# Substitutions in a minibinder against a Nocardiopsaceae phosphohistidine phosphatase

The binder covered a mixed surface of the phosphatase, where a largely hydrophobic helical patch adjoined loops and a cluster of basic side chains. No binder described here was made or assayed; all structures and binding effects were computed.

Target sequence: MNRTLLLMRHAKAEDSYEVTDYDRALTAKGWGQAERVGQLLAERGYTPDRVICSAAKRTRQTLDGVLGAMERSGGLPSRPETDYAEAAYLAGADELLGLVNLVDADASTVLVVGHNPTIAQVAASFVGSEALVAYSPATVAAVDLEVEWLYAAPGTGAGSILN

Starting binder sequence (72 residues): HRLAEYLEDYDESDAQFFIQLLMMDELEEEGDDDDDDDEERRERLRELREEIKSFLEAYFRRQQERREEEER

Here is the predicted structure of the unmutated complex.
Amino acid sequence: MNRTLLLMRHAKAEDSYEVTDYDRALTAKGWGQAERVGQLLAERGYTPDRVICSAAKRTRQTLDGVLGAMERSGGLPSRPETDYAEAAYLAGADELLGLVNLVDADASTVLVVGHNPTIAQVAASFVGSEALVAYSPATVAAVDLEVEWLYAAPGTGAGSILN
Amino acid sequence: HRLAEYLEDYDESDAQFFIQLLMMDELEEEGDDDDDDDEERRERLRELREEIKSFLEAYFRRQQERREEEER
């Protein structure tokens, strides 16, 4: 059984000076970016059955845009079980992978929606260091893990940036 | 190239991240020399660092222009 880890940075958000950083919302451009990722995932046949989403507003809104677009295109037969993780808001790379390690063994496709620099660093540990400067808003990588979720760690899978 | 497109969607935290990348010793580099694979890798890393520098210069130039407009 293949295990697919999707690593996504939230879409473009408004400046923090208007609200707290936690409460920054997506821009109109950001909503469009999230919708395009949802269309991309549906077209490529990726169907998340688990989500780890940072609890910040912009990551929640990104997830809504992605899943909404997937539902409209018929690429999401049922909504994935979603964890809105406070820990993912300020997590480092090891901590974010630790959340992945807790995913139930029967999950097949996990979508993580997180923040730079952490999401880029985790992606780079599977796809190469060039990912560190490739993770603009709404970037998503797909990683095929060679291990169970419990043992996911740098070098235990391979992948590429999808968009 | 990709960094130029990234500048359109720039978040302030990205500048801090890129500055940190430039301050680190070369990412994942090693090997003394004289393997074609090593030379290609070193060249790509140098190009990446130059692209990061260009991005940061454009970012700071854009911030200065905004301040000047606000003073009008």
């Amino acid at each position: 059984m293949n295990r697919t880890l999707l690593l996504m940075r939230h879409a473009k958000a408004e400046d923090s000076y208007e609200v707290t950083d936690y409460d920054r919302a997506l821009t109109a451009k950001g909503w469009g970016q999230a919708e395009r990722v949802g269309q991309l995932l549906a077209e490529r046949g990726y169907t998340p059955d688990r989500v780890i989403c940072s609890a910040a507003k912009r990551t929640r809104q990104t997830l809504d845009g992605v899943l909404g677009a997937m539902e409209r295109s018929g690429g999401l037969p049922s909504r994935p079980e979603t964890d809105y993780a406070e820990a993912a808001y300020l997590a480092g790379a090891d901590e974010l992978l630790g959340l992945v390690n807790l995913v139930d063994a029967d999950a097949s496709t996990v979508l993580v929606v997180g923040h730079n620099p952490t999401i880029a660093q985790v992606a780079a540990s599977f796809v190469g260091s060039e990912a560190l400067v490739a993770y603009s808003p709404a970037t998503v990588a797909a990683v095929d893990l060679e291990v169970e979720w419990l043992y996911a760690a740098p070098g235990t899978g391979a992948g590429s940036i999808l968009n | 190239h990709r960094l130029a497109e990234y500048l359109e969607d720039y978040d302030e935290s990205d500048a801090q991240f890129f500055i940190q990348l430039l301050m680190m010793d070369e990412l994942e580099e090693e090997g003394d020399d004289d393997d074609d694979d090593d030379e290609e890798r070193r060249e790509r890393l140098r190009e990446l660092r130059e692209e990061i520098k260009s991005f940061l210069e454009a970012y700071f130039r854009r911030q200065q222009e905004r301040r000047e407009e606000e003073e009008r």

The binder's first helix lay near target K12, K29 and Y135–P137. Its second reached target R9, N116 and the patch formed by P117, A120, L132 and V133, and its third also met V133. Each variant was compared with the baseline, the best design up to that point. All substitutions were in the binder.

## Y6->H, F17->W and F18->Q

With Y6->H, F17->W and F18->Q, the binder ended up with weaker predicted binding. Binder Y6 had hydrogen-bonded to target R9, N116 and the Y135 backbone, while F17 lay against target P117, A120 and L132, and F18 against V133. The variant could not be placed reliably. A polar glutamine may have suited V133 poorly, but the effects were inseparable.

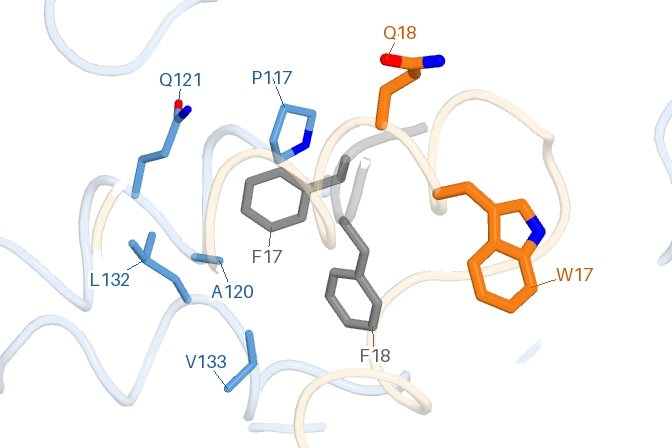
F17->W and F18->Q overlaid on the baseline pose near target P117, L132 and V133, with old side chains gray, new ones orange and target residues blue. In every panel, a dashed line is a polar contact in that particular model; only those that persist from model to model count as bonds in the text.

## D11->W, R44->Y and I52->Y

Binding-wise, the D11->W, R44->Y and I52->Y variant was predicted to be impaired. Binder D11 had grazed target R9 and R24, R44 had grazed target E130, and I52 had rested on target V133. No dependable pose emerged. Lost charge complementarity or crowding by the new rings could have been responsible.

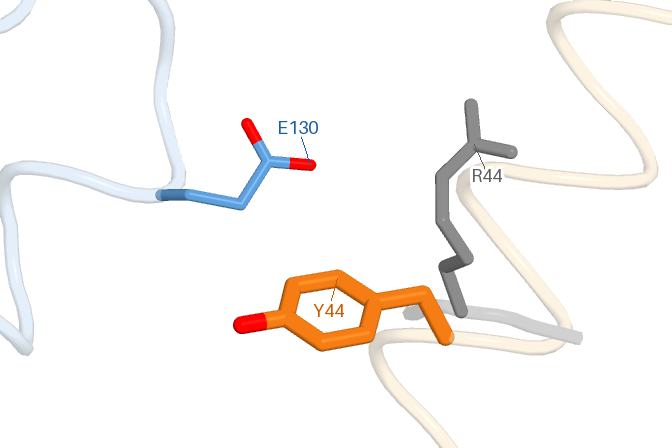
R44->Y overlaid on the baseline pose beside target E130.

## E8->Y, F17->V and E28->L

Taking on E8->Y, F17->V and E28->L weakened the binder's modelled engagement. Binder E8 had only brushed target K12 and K29, and E28 had no stable contact. The variant's placement was uncertain. Valine plausibly covered less of target P117, A120 and L132 than F17 had, although it was not tested alone.

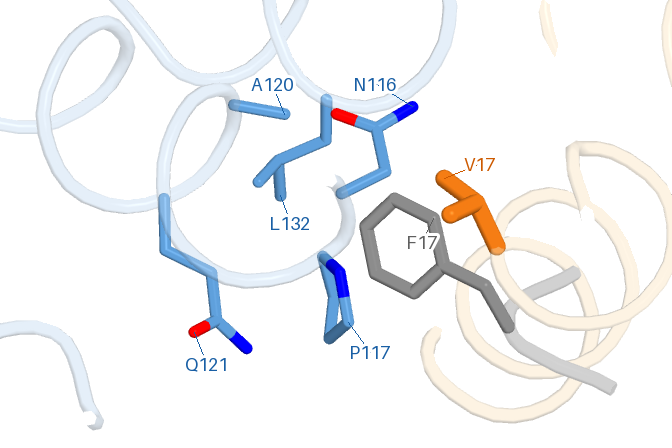
F17->V overlaid on the baseline pose near target P117, A120 and L132.

## Y6->W, E8->D and I52->V

As far as predicted binding went, Y6->W, E8->D and I52->V were together about neutral, and the baseline was kept. Binder W6 lost the tyrosine's hydrogen bonds and merely skimmed target S136. D8 still brushed target K12, and V52 still met target V133. A new contact between binder Y10 and target P137 may have offset the losses.

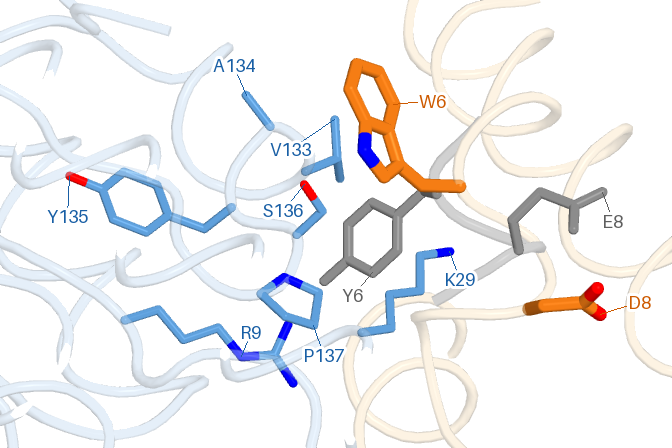
Y6->W and E8->D near target R9, K29 and V133–P137.

## Y6->F, D9->E and L48->Y

For the Y6->F, D9->E and L48->Y variant, binding was expected to be weaker than the baseline's, and no reliable pose was found. Binder D9 had formed a salt bridge with target K29 and a hydrogen bond with Q33, which a longer acid might have disturbed. The variant also removed the Y6 hydroxyl and put a bulky ring where L48 had met target V133.

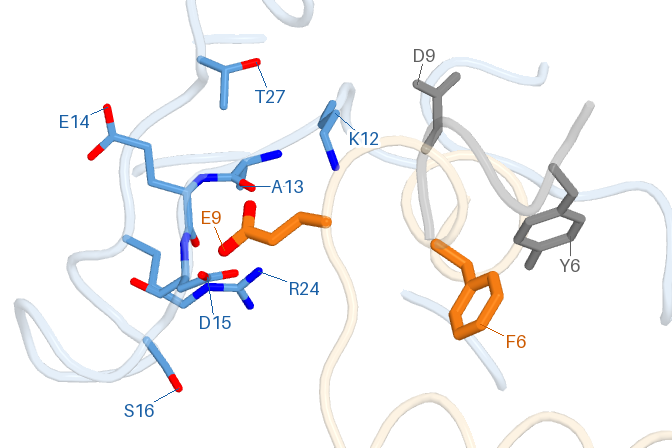
D9->E and Y6->F overlaid on the baseline pose, with target K12–S16, R24 and T27.

## D14->Y and F18->Y

With D14->Y and F18->Y, the binder ended up binding worse in the prediction. Binder D14 had formed a salt bridge with target R9 and a hydrogen bond with N116. Tyrosine could not supply that charge, and at position 18 it added a hydroxyl near the nonpolar target V133. Either might explain why the pose became uncertain.

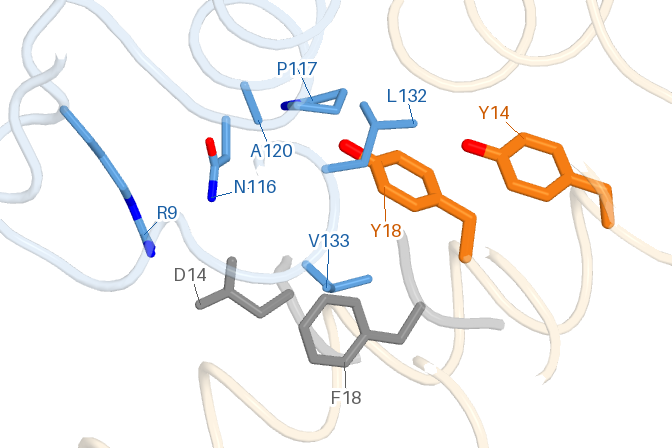
D14->Y and F18->Y near target R9, N116, L132 and V133.

## F18->I

Binding-wise, the F18->I variant was computed to be impaired. Binder F18 had lain against target V133, and with isoleucine the complex could not be modelled with confidence. Hydrophobicity alone thus seemed insufficient here: the ring's shape probably mattered, or the β-branched residue suited the helix less well.

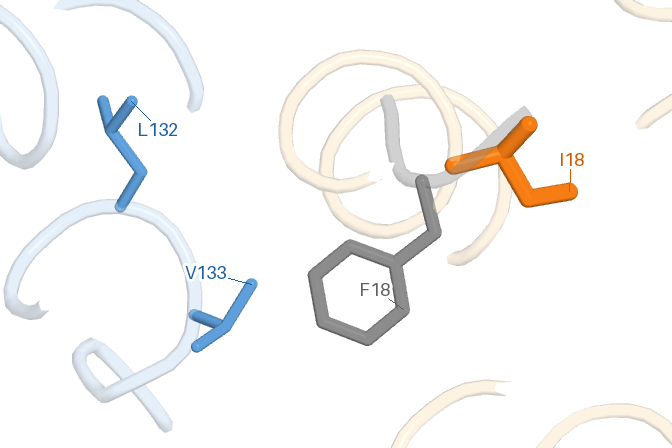
F18->I overlaid on the baseline pose beside target L132 and V133.

## F17->A

Taking on F17->A was predicted to impair engagement and left no well-defined pose. A methyl group could hardly replace the ring that had spanned target P117, A120 and L132. This single substitution suggested that the patch needed a large side chain from the binder.

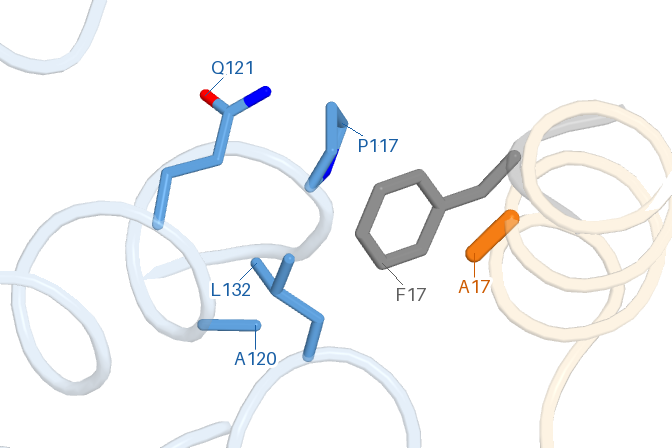
F17->A overlaid on the baseline pose near target P117, A120, Q121 and L132.

## D14->E, F18->L and L27->M

For predicted binding, D14->E, F18->L and L27->M were jointly detrimental, and the binder's position was unresolved. Binder L27 had made no lasting contact. Glutamate kept the charge that had paired with target R9 but lengthened its reach, while leucine removed the ring beside target V133. Both changes were conservative, yet either could have spoiled a close fit.

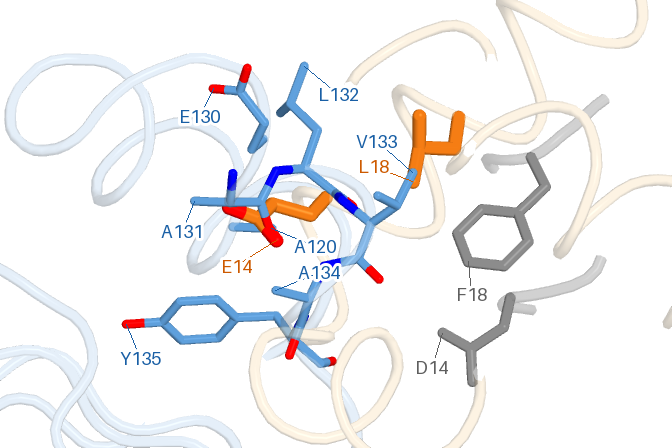
D14->E and F18->L overlaid on the baseline pose, with target A120 and E130–Y135.

## D9->K, E28->M and L48->K

The D9->K, E28->M and L48->K variant was expected to bind more weakly than the baseline and gave no trustworthy pose. Binder position 28 had been out of steady contact. The lysines replaced the acid paired with target K29 and the leucine touching target V133, so charge repulsion and lost hydrophobic contact were both plausible causes.

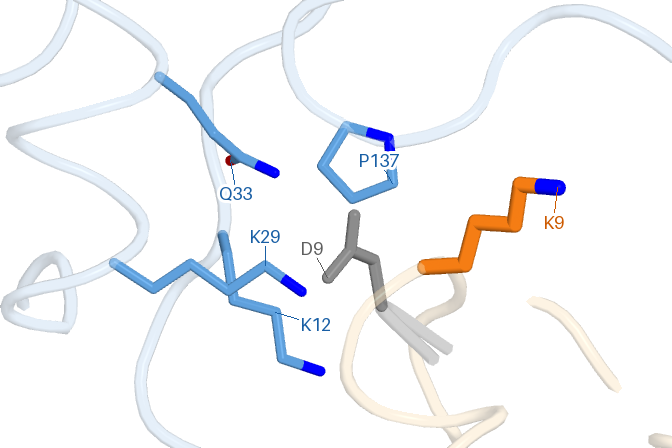
D9->K near target K12, K29, Q33 and P137.

## D11->E and F17->W

With D11->E and F17->W, the binder ended up with better predicted binding, and this variant became the baseline. In the binder's loop, D11 had only grazed target R9 and R24, whereas the longer E11 formed salt bridges with both, despite approaching the like-charged target D15. W17 lay against target P117 and Q121 and hydrogen-bonded to the L132 backbone, which phenylalanine could not do. Neither substitution was isolated, but the earlier failure involving W17 now seemed to depend on its companions.

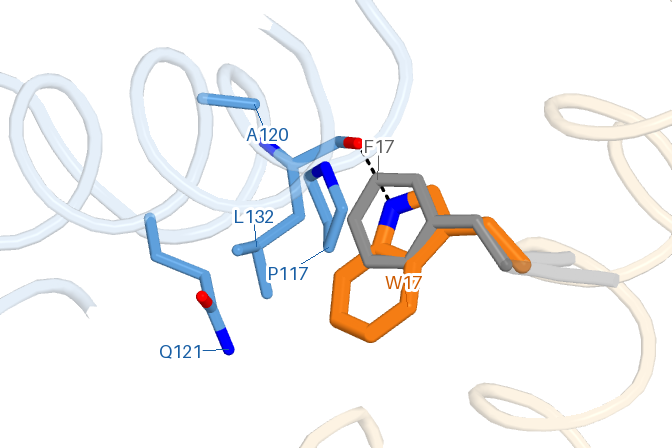
F17->W among target P117, A120, Q121 and L132.

## Y6->H

Binding-wise, the Y6->H variant was predicted to be improved, and it was carried forward. In this baseline, binder Y6 had already lost its original hydrogen bonds and simply rested on target S136, as H6 did. Binder R2 gained contact with target A134, Y10 with target Y135, and W17 shifted from target Q121 to A120. The smaller ring may have let its neighbors settle. With both Y6->H and F17->W now accepted, F18->Q was the likeliest liability in the first variant.

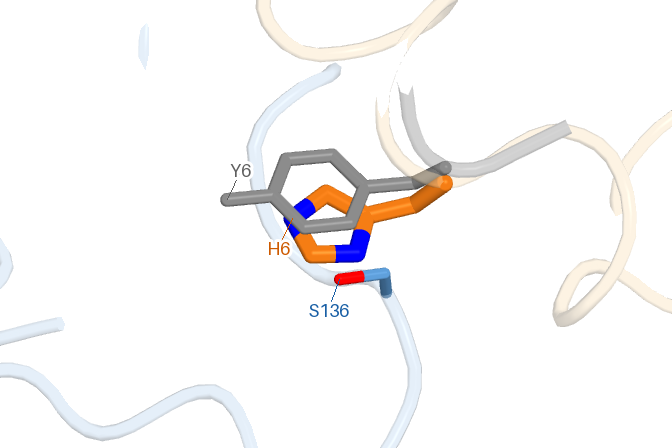
Y6->H beside target S136.

## E47->R

Taking on E47->R left modelled engagement about the same, and the baseline was retained. Neither side chain at this position in the binder's third helix made a persistent contact with the target, consistent with the charge reversal having little effect.

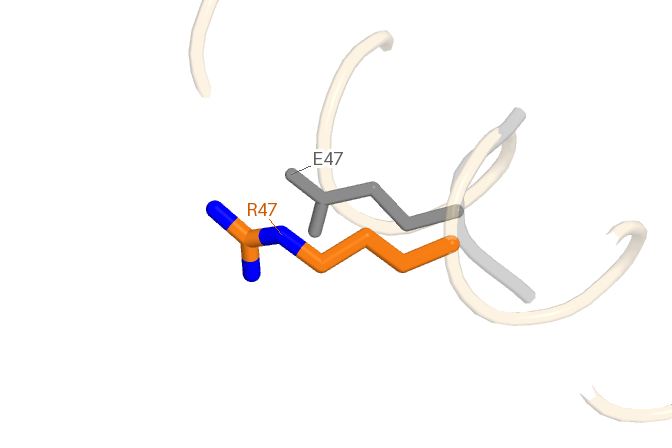
E47->R, with no target residue close enough to be shown.

## E47->R, L48->I and E70->R

As far as predicted binding went, E47->R, L48->I and E70->R were beneficial, and all were kept. Binder I48 met target S129 and V133 as leucine had. R47 now brushed target E130, R44 gained contact with that residue, and position 70 stayed out of contact. Added positive charge or a subtle repacking may have helped, although E47->R alone had not sufficed.

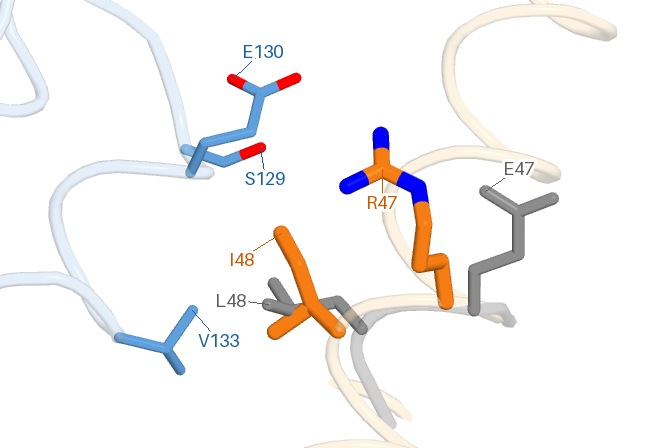
L48->I and E47->R near target S129, E130 and V133.

## W17->L, R44->K and I48->Y

For the W17->L, R44->K and I48->Y variant, binding was expected to be far weaker than the baseline's, with no credible pose. Binder W17 had covered target P117, A120 and L132, R44 had formed a salt bridge with target E130, and I48 had met target S129 and V133. Shrinking position 17 and enlarging position 48 both echoed earlier losses, but the cause was not isolated.

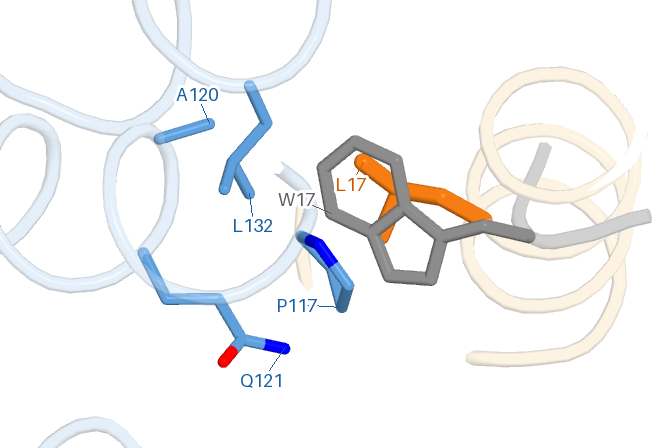
W17->L overlaid on the baseline pose near target P117, A120, Q121 and L132.

## A4->L, M24->Q and D25->L

With A4->L, M24->Q and D25->L, the binder ended up with stronger predicted binding, and the variant became the baseline. These positions in its first and second helices made no steady target contact before or after, so contacts did not explain the gain.

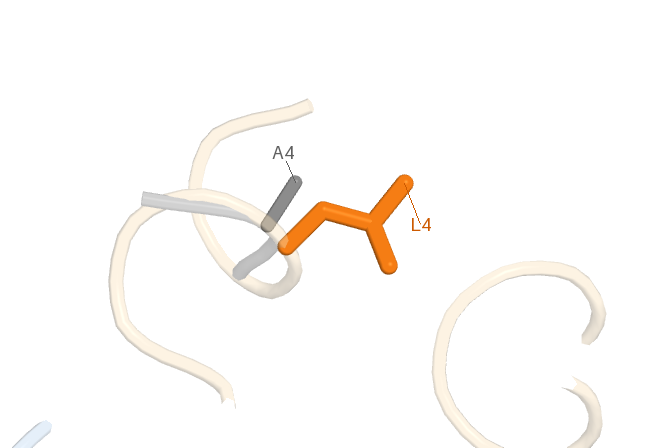
A4->L, with no target residue near enough to be drawn.

## The resulting design

The last variant was the best overall, with a confidently modelled interface and far better predicted binding than the starting design. It carried A4->L, Y6->H, D11->E, F17->W, M24->Q, D25->L, E47->R, L48->I and E70->R.

Final binder sequence: HRLLEHLEDYEESDAQWFIQLLMQLELEEEGDDDDDDDEERRERLRRIREEIKSFLEAYFRRQQERREERER

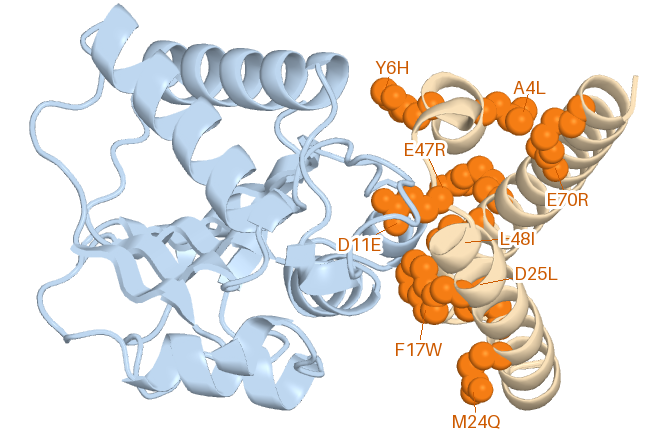
The final complex, with the target pale blue, the binder pale orange and side chains differing from the start shown as orange spheres.

## What the predictions favored

At the hydrophobic patch, the predictions favored a large aromatic at binder position 17, with tryptophan against target P117 and L132 in the best design. Binder L21 also covered L132, while F18 and the aliphatic L3, I48 and I52 surrounded target V133.

The charged surface was matched by binder D9 at target K29 and Q33, E11 at target R24, D14 at target R9 and N116, and R44 at target E130. Along the target's A134–P137 loop, histidine was preferred to tyrosine at binder position 6, with R2 and Y10 hydrogen-bonding to the target backbone.

The clearest changes to avoid were F17->A and F18->I, each of which weakened predicted binding alone. Every other variant that shrank position 17, replaced F18, D9 or D14, or put tyrosine or lysine at position 48 also fared worse, although those substitutions were only examined in combination.